Side-chain replacements in a minibinder for a putative acetyltransferase

Target, a putative acetyltransferase: MFHLRQANSADLLRNYEIWRTAVEATHHFLDAANRETIGKMVAEEYLPNAEFTVAVDDHDLPHAFLGTTEHHMDALFVHADSRGMGLGRLLLDSFRAGKDAVTVDVNEQNPDATGFYERLGFKVTSRSELDDQGRPYPILHLRWDRPKG

Starting binder: DDARLRRLFEQARRELRSVADDMKENNGDSEEFKREARAVIDRFEDEARRRFPDDSDLVDEYVRAARSLAASYLFRYYGIYQ

Predicted complex (target, then binder):
């Protein structure tokens, strides 16, 4: 059984493990040097300073986390061992509650992420050939709009 | 008062957005972004504490919010996507 709460400083190491295992399982295109550089920033700058919602089990252990800015999903990561348990949807639905639209960006080279969002009602709105650092990692820009009633 | 502090914070938010946009346009690296963002946040904090000395807890909240926003931009532009 999982429930949501705000992350706190005690979650930092576990959330790094969530990020690391998720990326290793889904971002094979990312070379080891870039993964290490990004991992240091995640551990030292992102996780300590940004705000996150975590999905925790009955022992209060996080298995997934969500980071957002306004209506944009900056990060949605599920521990590799906890995939297929609906945690991504649980976090996404909590974020979408009360909003008319949300956005997310995905690496084109991670088609499972695109599939996940499309099944949940997101549509691809545009594509960037290079990432924001000019790396040859194309980005798909996705948007979800709340169905009108 | 709270409205004046919020307006000062909104200025800092716009400056952080501008730093991120400038780094993207000019291919600035993550260390350069961190330096520029820290400068924005430090100027905001110094001015906020000087102008609103009796609102320390609220200023702490806004400084934390500015740091959180900077960390989110850092990850968005120098991290990895889904």
């Amino acid at each position: 059984m999982f429930h949501l709460r705000q992350a706190n400083s005690a979650d930092l190491l576990r959330n790094y493990e969530i990020w690391r295992t998720a990326v290793e399982a889904t971002h094979h295109f990312l070379d080891a040097a870039n993964r290490e550089t990004i991992g240091k920033m995640v551990a030292e700058e992102y996780l300590p300073n940004a705000e996150f919602t975590v999905a925790v089990d009955d022992h209060d252990l996080p298995h997934a986390f969500l980071g957002t800015t306004e209506h944009h999903m900056d990060a949605l990561f599920v521990h590799a061992d906890s995939r297929g348990m609906g945690l991504g949807r649980l976090l996404l639905d909590s974020f979408r509650a009360g909003k008319d639209a949300v956005t997310v960006d995905v690496n084109e080279q991670n088609p499972d992420a695109t599939g996940f969002y499309e099944r949940l009602g997101f549509k691809v709105t545009s594509r960037s050939e290079l990432d924001d650092q000019g790396r040859p990692y194309p980005i798909l820009h996705l948007r979800w709009d709340r169905p009108k009633g | 008062d709270d409205a004046r502090l919020r307006r000062l914070f909104e200025q800092a938010r716009r400056e952080l957005r501008s730093v991120a946009d400038d780094m993207k346009e000019n291919n600035g690296d993550s260390e350069e972004f961190k330096r520029e963002a820290r400068a924005v946040i430090d100027r905001f904090e110094d001015e906020a504490r000087r102008r609103f000395p009796d609102d320390s807890d609220l200023v702490d909240e806004y400084v934390r919010a500015a740091r959180s926003l900077a960390a989110s931009y850092l990850f968005r532009y120098y991290g990895i996507y889904q």

All structures and effects on binding described here are a model's predictions, and none has been measured.

1. Problem: The starting binder is the parent, the design each mutant must beat. What follows from changing its lysine 24 to histidine, leucine 74 to asparagine and tyrosine 78 to histidine? Solution: The calculation disfavors this mutant. On helix 1, His24 trades a salt bridge to the target's Asp132 for a hydrogen bond. On helix 3, Asn74 hydrogen-bonds to target Glu45 but gives up leucine's nonpolar contact with Met41, while His78 adds a hydrogen bond to target Gln133. The new polar bonds may not repay the losses, though no single replacement can be blamed.

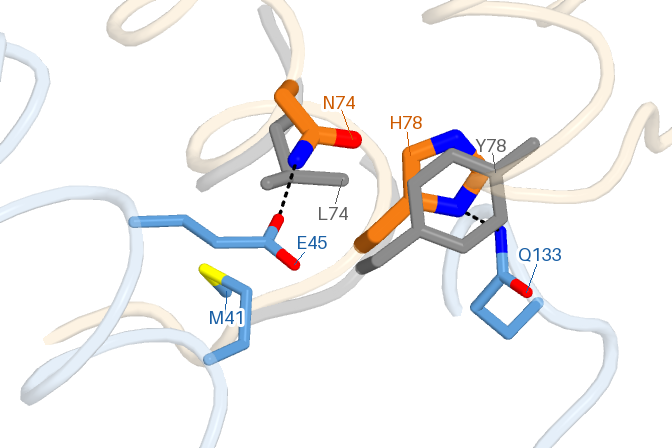
Tyrosine 78 to histidine and leucine 74 to asparagine, with old side chains in gray, new ones in orange and target Met41, Glu45 and Gln133 in blue. These views use one predicted model apiece and draw its polar contacts as dashes; the description keeps to bonds found in a majority of the models.

2. Problem: How does the binder respond to changing phenylalanine 75 to tryptophan, on helix 3? Solution: The replacement is predicted to be severely damaging. Phe75 nestles among the target's Met41, Val42, Tyr46, Asp74, Ala75 and Phe77. Tryptophan reaches Ile38 and hydrogen-bonds to the Asp74 backbone but leaves Ala75, and the binder's tail loses contacts with target Trp19, Leu76 and Val106. The double ring is probably too bulky, disturbing its neighbors.

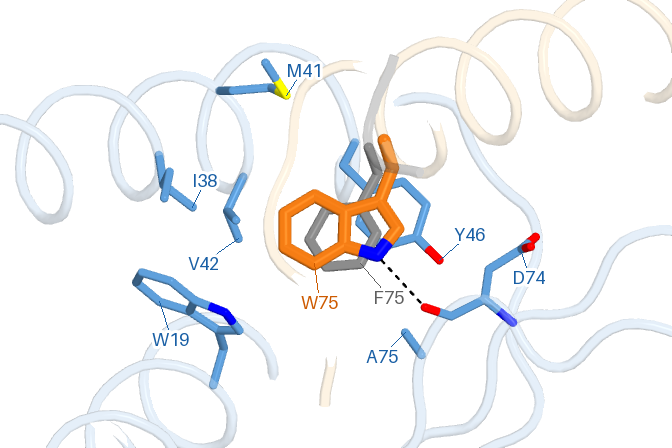
Phenylalanine 75 to tryptophan, among target Trp19, Ile38, Met41, Val42, Tyr46, Asp74 and Ala75.

3. Problem: What if we change the binder's lysine 24 to phenylalanine, arginine 76 to leucine and glutamine 82 to glutamate? Solution: Predicted binding is far weaker. The model cannot place this mutant reliably, so its contacts are unknown. In the parent, Lys24 and Arg76 pair with target Asp132 and Asp74, and the terminal Gln82 lies against target Leu76 and Tyr117. Removing two positive charges and adding a negative one plausibly suits this acidic surface poorly.

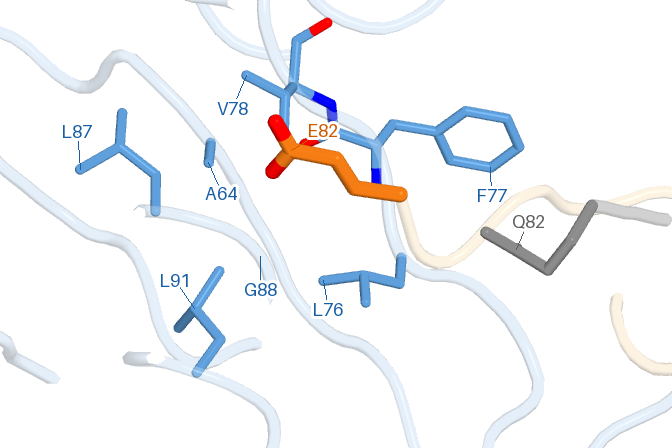
Glutamine 82 to glutamate, overlaid on the parent's pose, with target residues including Leu76, Phe77 and Val78.

4. Problem: In the binder's C-terminal tail, what comes of changing isoleucine 80 to leucine, tyrosine 81 to aspartate and glutamine 82 to glutamate? Solution: The mutant is inferior by the score. Leu80 exchanges target Trp19 for Val23 and Ile38, and Glu82 finds new hydrogen bonds, including one to target Tyr117. Asp81, however, loses tyrosine's hydrogen bond to target Asp132 and brings a negative charge close to Asp105. Repulsion is a likely contributor, although it is not tested alone.

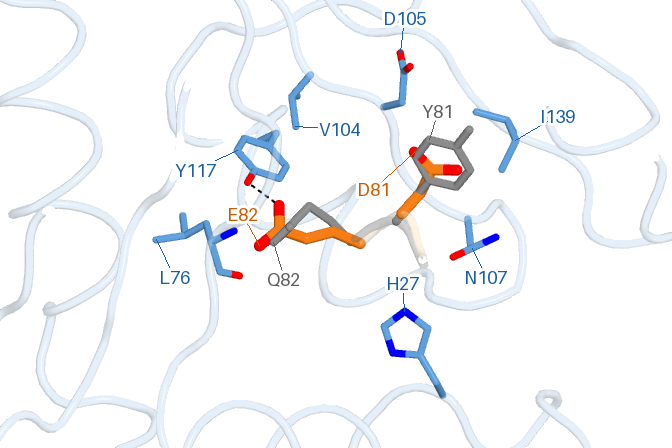
Glutamine 82 to glutamate and tyrosine 81 to aspartate, near target His27, Leu76, Asp105, Asn107 and Tyr117.

5. Problem: Serine 72, on the binder's helix 3, only grazes the target. What is the effect of changing serine 72 to leucine? Solution: This is predicted to destabilize the complex. Leucine presses against target Thr69 and Asp74, while the binder's neighboring Ala71 loses touch with target Ala50. A greasy side chain may be a poor match for these polar partners, and it may nudge the helix aside.

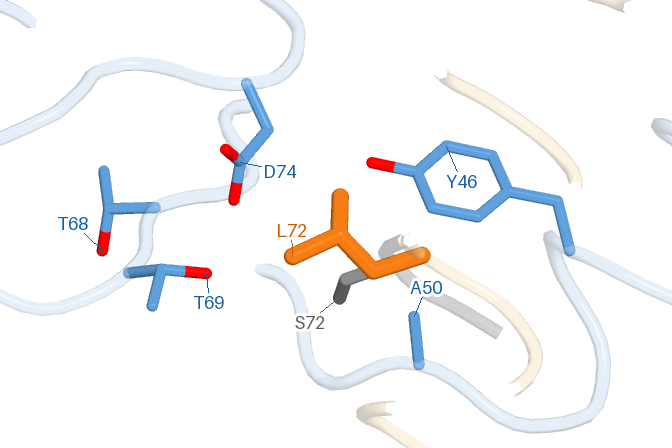
Serine 72 to leucine, beside target Tyr46, Ala50, Thr68, Thr69 and Asp74.

6. Problem: How does the binder fare on changing valine 19 to leucine, leucine 74 to phenylalanine and glycine 79 to arginine? Solution: It is strongly disfavored by the calculation. Position 19 has no lasting target contact either way, and Phe74 keeps leucine's partners, target Met41 and Glu45. Arg79 even gains a salt bridge to target Asp105, though binder Phe75 loses target Phe77. These contacts hardly explain so large a drop; perhaps the start of the tail needs glycine's flexibility.

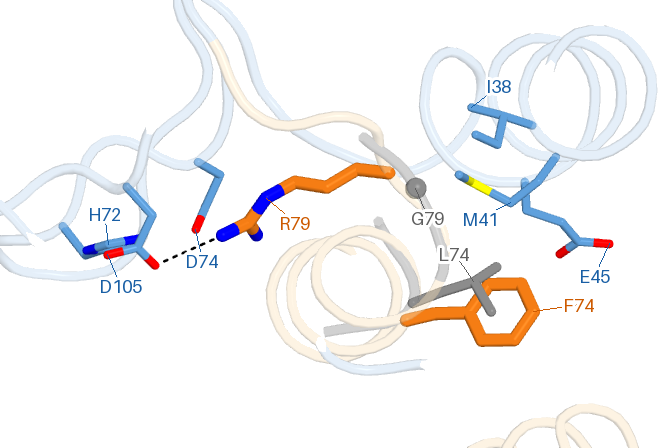
Glycine 79 to arginine and leucine 74 to phenylalanine, with target Met41, Glu45, Asp74 and Asp105.

7. Problem: What happens on changing the binder's phenylalanine 75 to glutamate? Solution: Predicted binding is weaker. Glutamate still meets target Tyr46, Asp74 and Ala75 but lets go of Met41, Val42 and Phe77. Those nonpolar side chains presumably need a nonpolar partner, and a carboxylate is costly to bury among them.

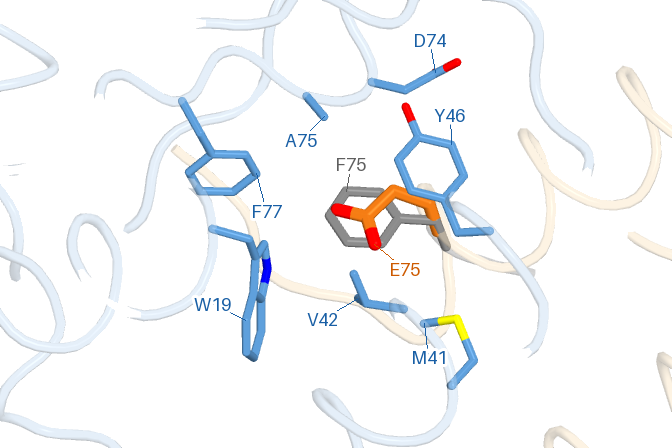
Phenylalanine 75 to glutamate, surrounded by target Met41, Val42, Tyr46, Asp74, Ala75 and Phe77.

8. Problem: Near the end of the binder's helix 3, what does changing tyrosine 77 to aspartate do? Solution: The replacement is predicted to be tolerated, with no clear gain, so the parent stays. A ring resting on target Asp132 gives way to a like charge nearby, but the backbone hydrogen bond to target Gln133 survives. That bond, which needs no particular side chain, may be what matters here.

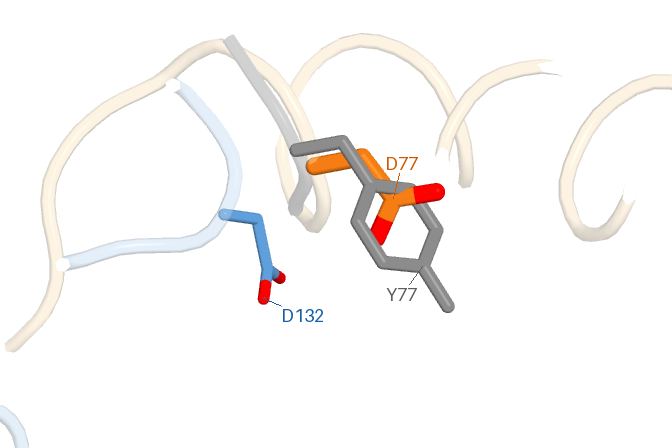
Tyrosine 77 to aspartate, next to target Asp132.

9. Problem: What is the result of reversing a binder charge, lysine 24 to glutamate? Solution: The score is essentially unchanged, and the parent is retained. The salt bridge to target Asp132 disappears, leaving two acids close together. The pair may be exposed enough for water to screen it. Evidently a salt bridge in a model need not contribute much.

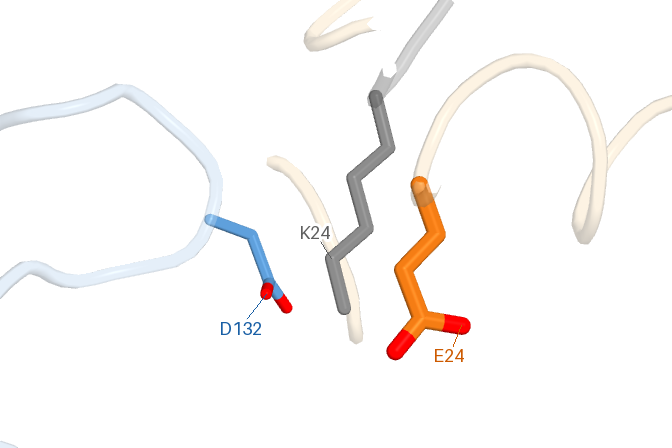
Lysine 24 to glutamate, facing target Asp132.

10. Problem: What do we get by changing tyrosine 81 to lysine in the binder's tail? Solution: This is predicted to stabilize the complex, and the mutant becomes the parent. Lysine keeps tyrosine's contacts with target Asp105, Val106, Asn107 and Ile139, and its backbone bonds to Asn107 as well as His27. Where tyrosine offered a hydrogen bond to Asp132, lysine forms salt bridges to both Asp105 and Asp132. A long chain with a positive tip appears well matched to this site.

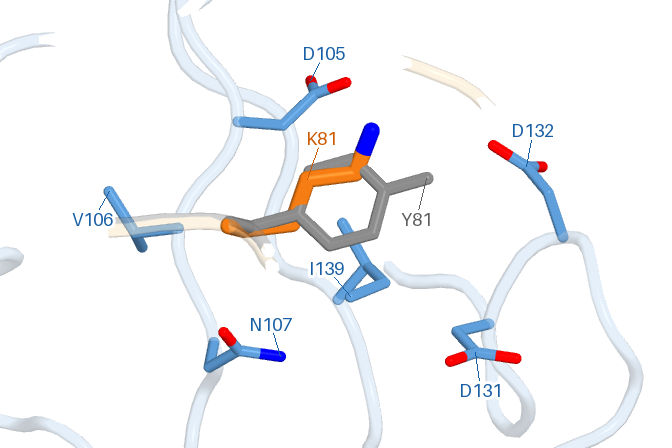
Tyrosine 81 to lysine, among target Asp105, Val106, Asn107, Asp131, Asp132 and Ile139.

11. Problem: With Lys81 in place, what follows from changing the binder's aspartate 2 to serine, phenylalanine 75 to tyrosine and glutamine 82 to asparagine? Solution: The calculation has no clear preference, and nothing is carried forward. Position 2 makes no regular contact. Tyr75 keeps all of phenylalanine's partners and adds a hydrogen bond to target Trp19. Asn82 leaves target Tyr117 and bonds to the backbone of Leu76 and Asp105. Gains and losses may cancel, or all may be small.

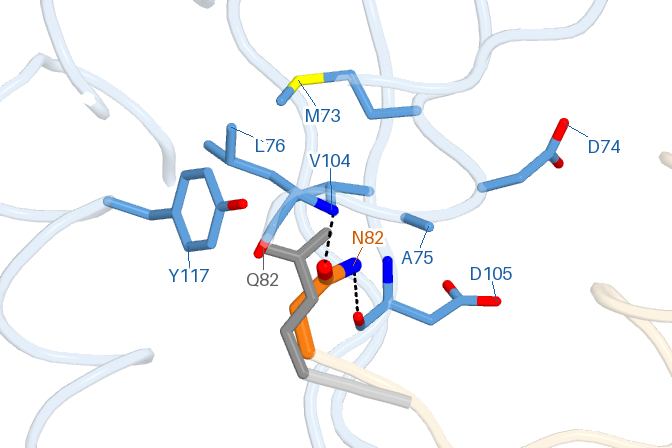
Glutamine 82 to asparagine, with target Ala75, Leu76, Asp105 and Tyr117.

12. Problem: How about changing the binder's lysine 34 to isoleucine, serine 72 to asparagine and glutamine 82 to asparagine? Solution: The set is predicted to be neutral and is not kept. On helix 2, Ile34 still touches target Glu45 but cannot form lysine's salt bridge. Asn72 hydrogen-bonds to target Thr69 and the Thr68 backbone, and Asn82 rearranges as before. The lost bridge seems dispensable, unless the other replacements compensate.

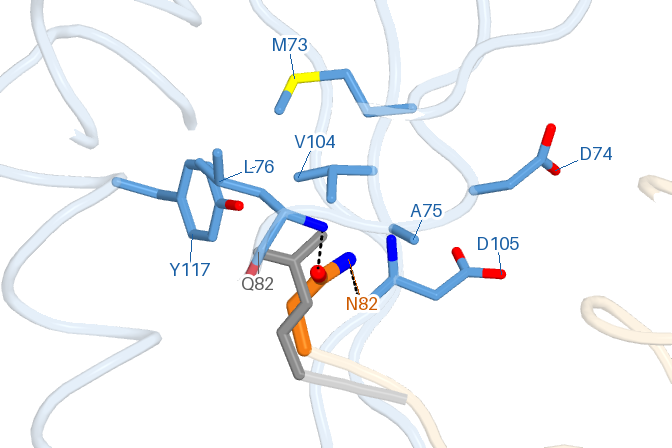
Glutamine 82 to asparagine in this triple mutant, near target Ala75, Leu76, Asp105 and Tyr117.

13. Problem: What does glutamine 82 to asparagine do to the binder on its own? Solution: Predicted binding stays about level, so Gln82 remains. The shorter amide again exchanges target Tyr117 for contact with Ala75 and bonds to the Leu76 and Asp105 backbone, while preserving the main-chain link to Asn107. The two amides seem to offer equivalent ways of securing the tail.

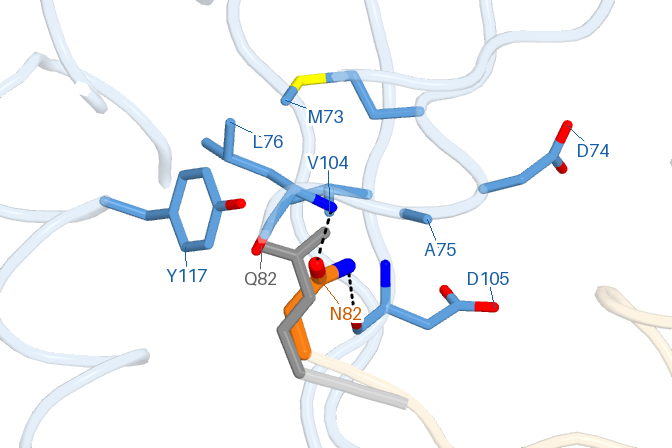
Glutamine 82 to asparagine alone, beside target Ala75, Leu76, Asp105 and Tyr117.

14. Problem: And the binder's serine 72 to asparagine, alone? Solution: It is predicted to be tolerated without advantage, and Ser72 stays. Serine's glancing contacts become hydrogen bonds to target Thr69 and the Thr68 backbone. These perhaps only replace bonds to water. Set beside the leucine of mutant 5, the result suggests that this spot prefers a polar side chain.

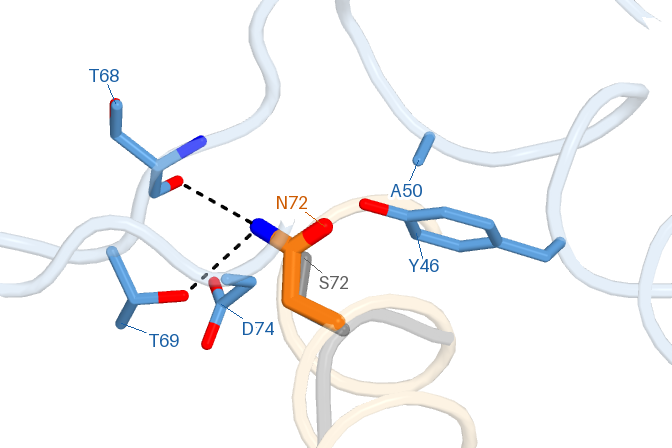
Serine 72 to asparagine, near target Thr68, Thr69 and Asp74.

15. Problem: Along the binder's helix 3, what comes of changing leucine 69 to arginine, serine 72 to aspartate and tyrosine 78 to histidine? Solution: This mutant is inferior to the parent by the score. Arg69 reaches a salt bridge with target Glu70, and His78 again hydrogen-bonds to target Gln133. Asp72 bonds to target Thr69 but, unlike asparagine, puts a negative charge beside Asp74. Repulsion could be responsible, but so could losing Tyr78, which is also replaced in mutant 1.

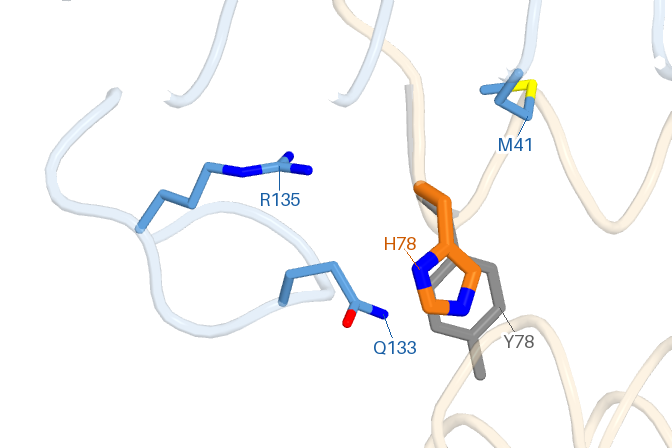
Tyrosine 78 to histidine, with target Met41, Gln133 and Arg135.

16. Problem: On the same helix, what if we change leucine 69 to methionine, serine 72 to isoleucine and arginine 76 to proline? Solution: The calculation heavily disfavors the combination. No dependable bound arrangement emerges, so we can only reason from chemistry. Proline cannot donate a helical backbone hydrogen bond and may distort the segment carrying Phe75. It also removes the arginine facing target His72 and Asp74, while isoleucine makes position 72 greasy again.

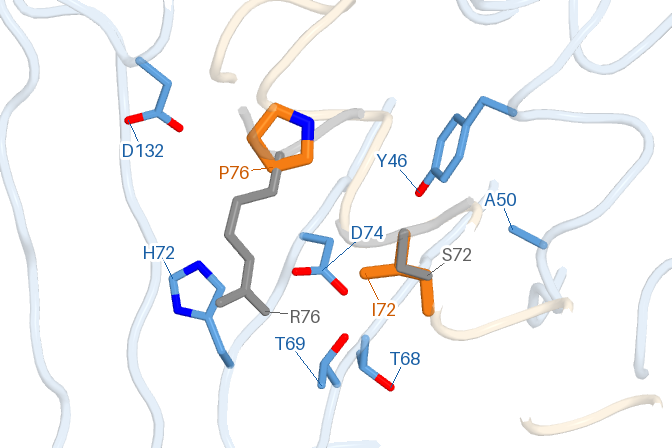
Serine 72 to isoleucine and arginine 76 to proline, with target Thr68, Thr69, His72 and Asp74.

17. Problem: What results from changing the binder's alanine 20 to isoleucine, lysine 34 to isoleucine and phenylalanine 75 to tyrosine? Solution: The mutant is predicted to be advantageous and becomes the parent, with all three replacements. Tyr75 adds its hydrogen bond to target Trp19. Ile34 gives up the salt bridge to target Glu45, which the binder's Arg38 takes over. Like the alanine before it, Ile20 has no persistent target contact, though it might firm up the binder's fold. Since Tyr75 and Ile34 each appeared in neutral mutants, the credit cannot be assigned.

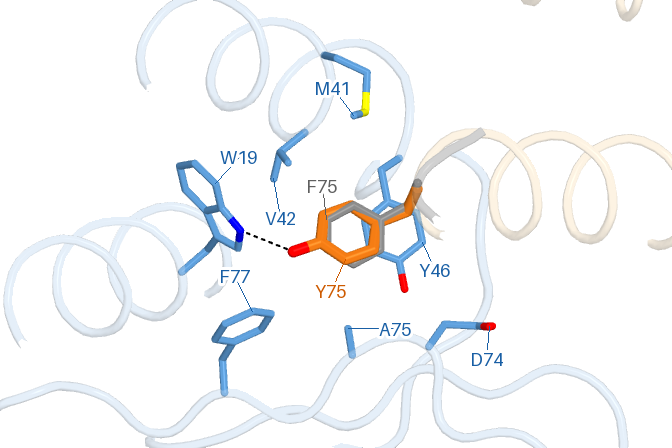
Phenylalanine 75 to tyrosine, among target Trp19, Met41, Val42, Tyr46, Asp74, Ala75 and Phe77.

18. Problem: How does this parent respond to changing aspartate 21 to asparagine, aspartate 29 to threonine and arginine 67 to lysine? Solution: The score hardly moves, and the replacements are dropped. Positions 21 and 29 do not consistently reach the target, and Lys67 merely brushes target Asn49, as arginine did. Polar swaps outside the main interface would be expected to matter little.

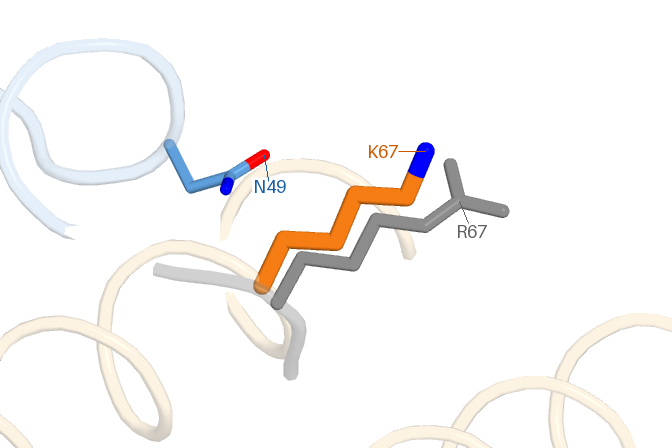
Arginine 67 to lysine, near target Asn49.

19. Problem: What happens on changing the binder's isoleucine 34 to lysine, tyrosine 75 to phenylalanine and lysine 81 to tyrosine, restoring the starting residues? Solution: Predicted binding is weaker. Lys34 recovers the bridge to target Glu45 as the binder's Arg38 loses it, Phe75 cannot hydrogen-bond to target Trp19, and Tyr81 forfeits the bridges to target Asp105 and Asp132. The result agrees with mutant 10 and shows that Ile20 alone does not sustain the predicted gain.

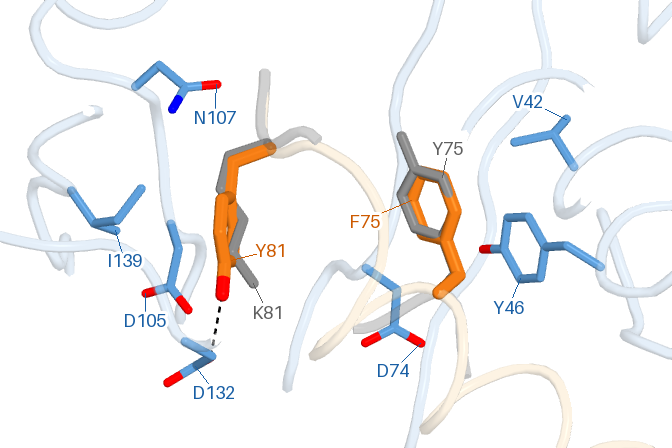
Lysine 81 to tyrosine and tyrosine 75 to phenylalanine, with target Val42, Tyr46, Asp74, Asp105 and Asp132.

The best design is mutant 17, which carries Ile20, Ile34, Tyr75 and Lys81. It is far superior to the starting binder by the score, and its interface is predicted with confidence.

Final binder: DDARLRRLFEQARRELRSVIDDMKENNGDSEEFIREARAVIDRFEDEARRRFPDDSDLVDEYVRAARSLAASYLYRYYGIKQ

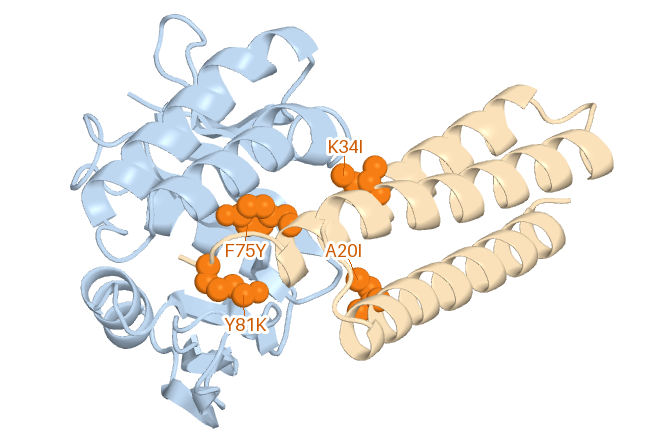
The final complex, with the target in pale blue, the binder in pale orange and the side chains that differ from the start as orange spheres.

What does this target want from a binder? The predictions favor an interface carried by the end of helix 3 and the tail. Position 75 calls for a single aromatic ring, phenylalanine or tyrosine, against target Met41, Val42, Tyr46 and Phe77. Position 81 favors lysine between target Asp105 and Asp132, the only replacement predicted to help by itself. Position 82 accepts glutamine or asparagine, and position 72 a small, uncharged polar residue. The binder's Leu74, Arg76, Tyr78, Gly79 and Ile80 are sensibly kept, although they were replaced only in groups. The side chains at 24 and 77 appear forgiving.

The predictions argue against tryptophan or glutamate at 75 and leucine at 72. Less certainly, they warn against acids at 72, 81 and 82 and proline within helix 3. Extra hydrogen bonds and salt bridges do not by themselves ensure stronger predicted binding; each side chain must suit the size, polarity and charge of its surroundings.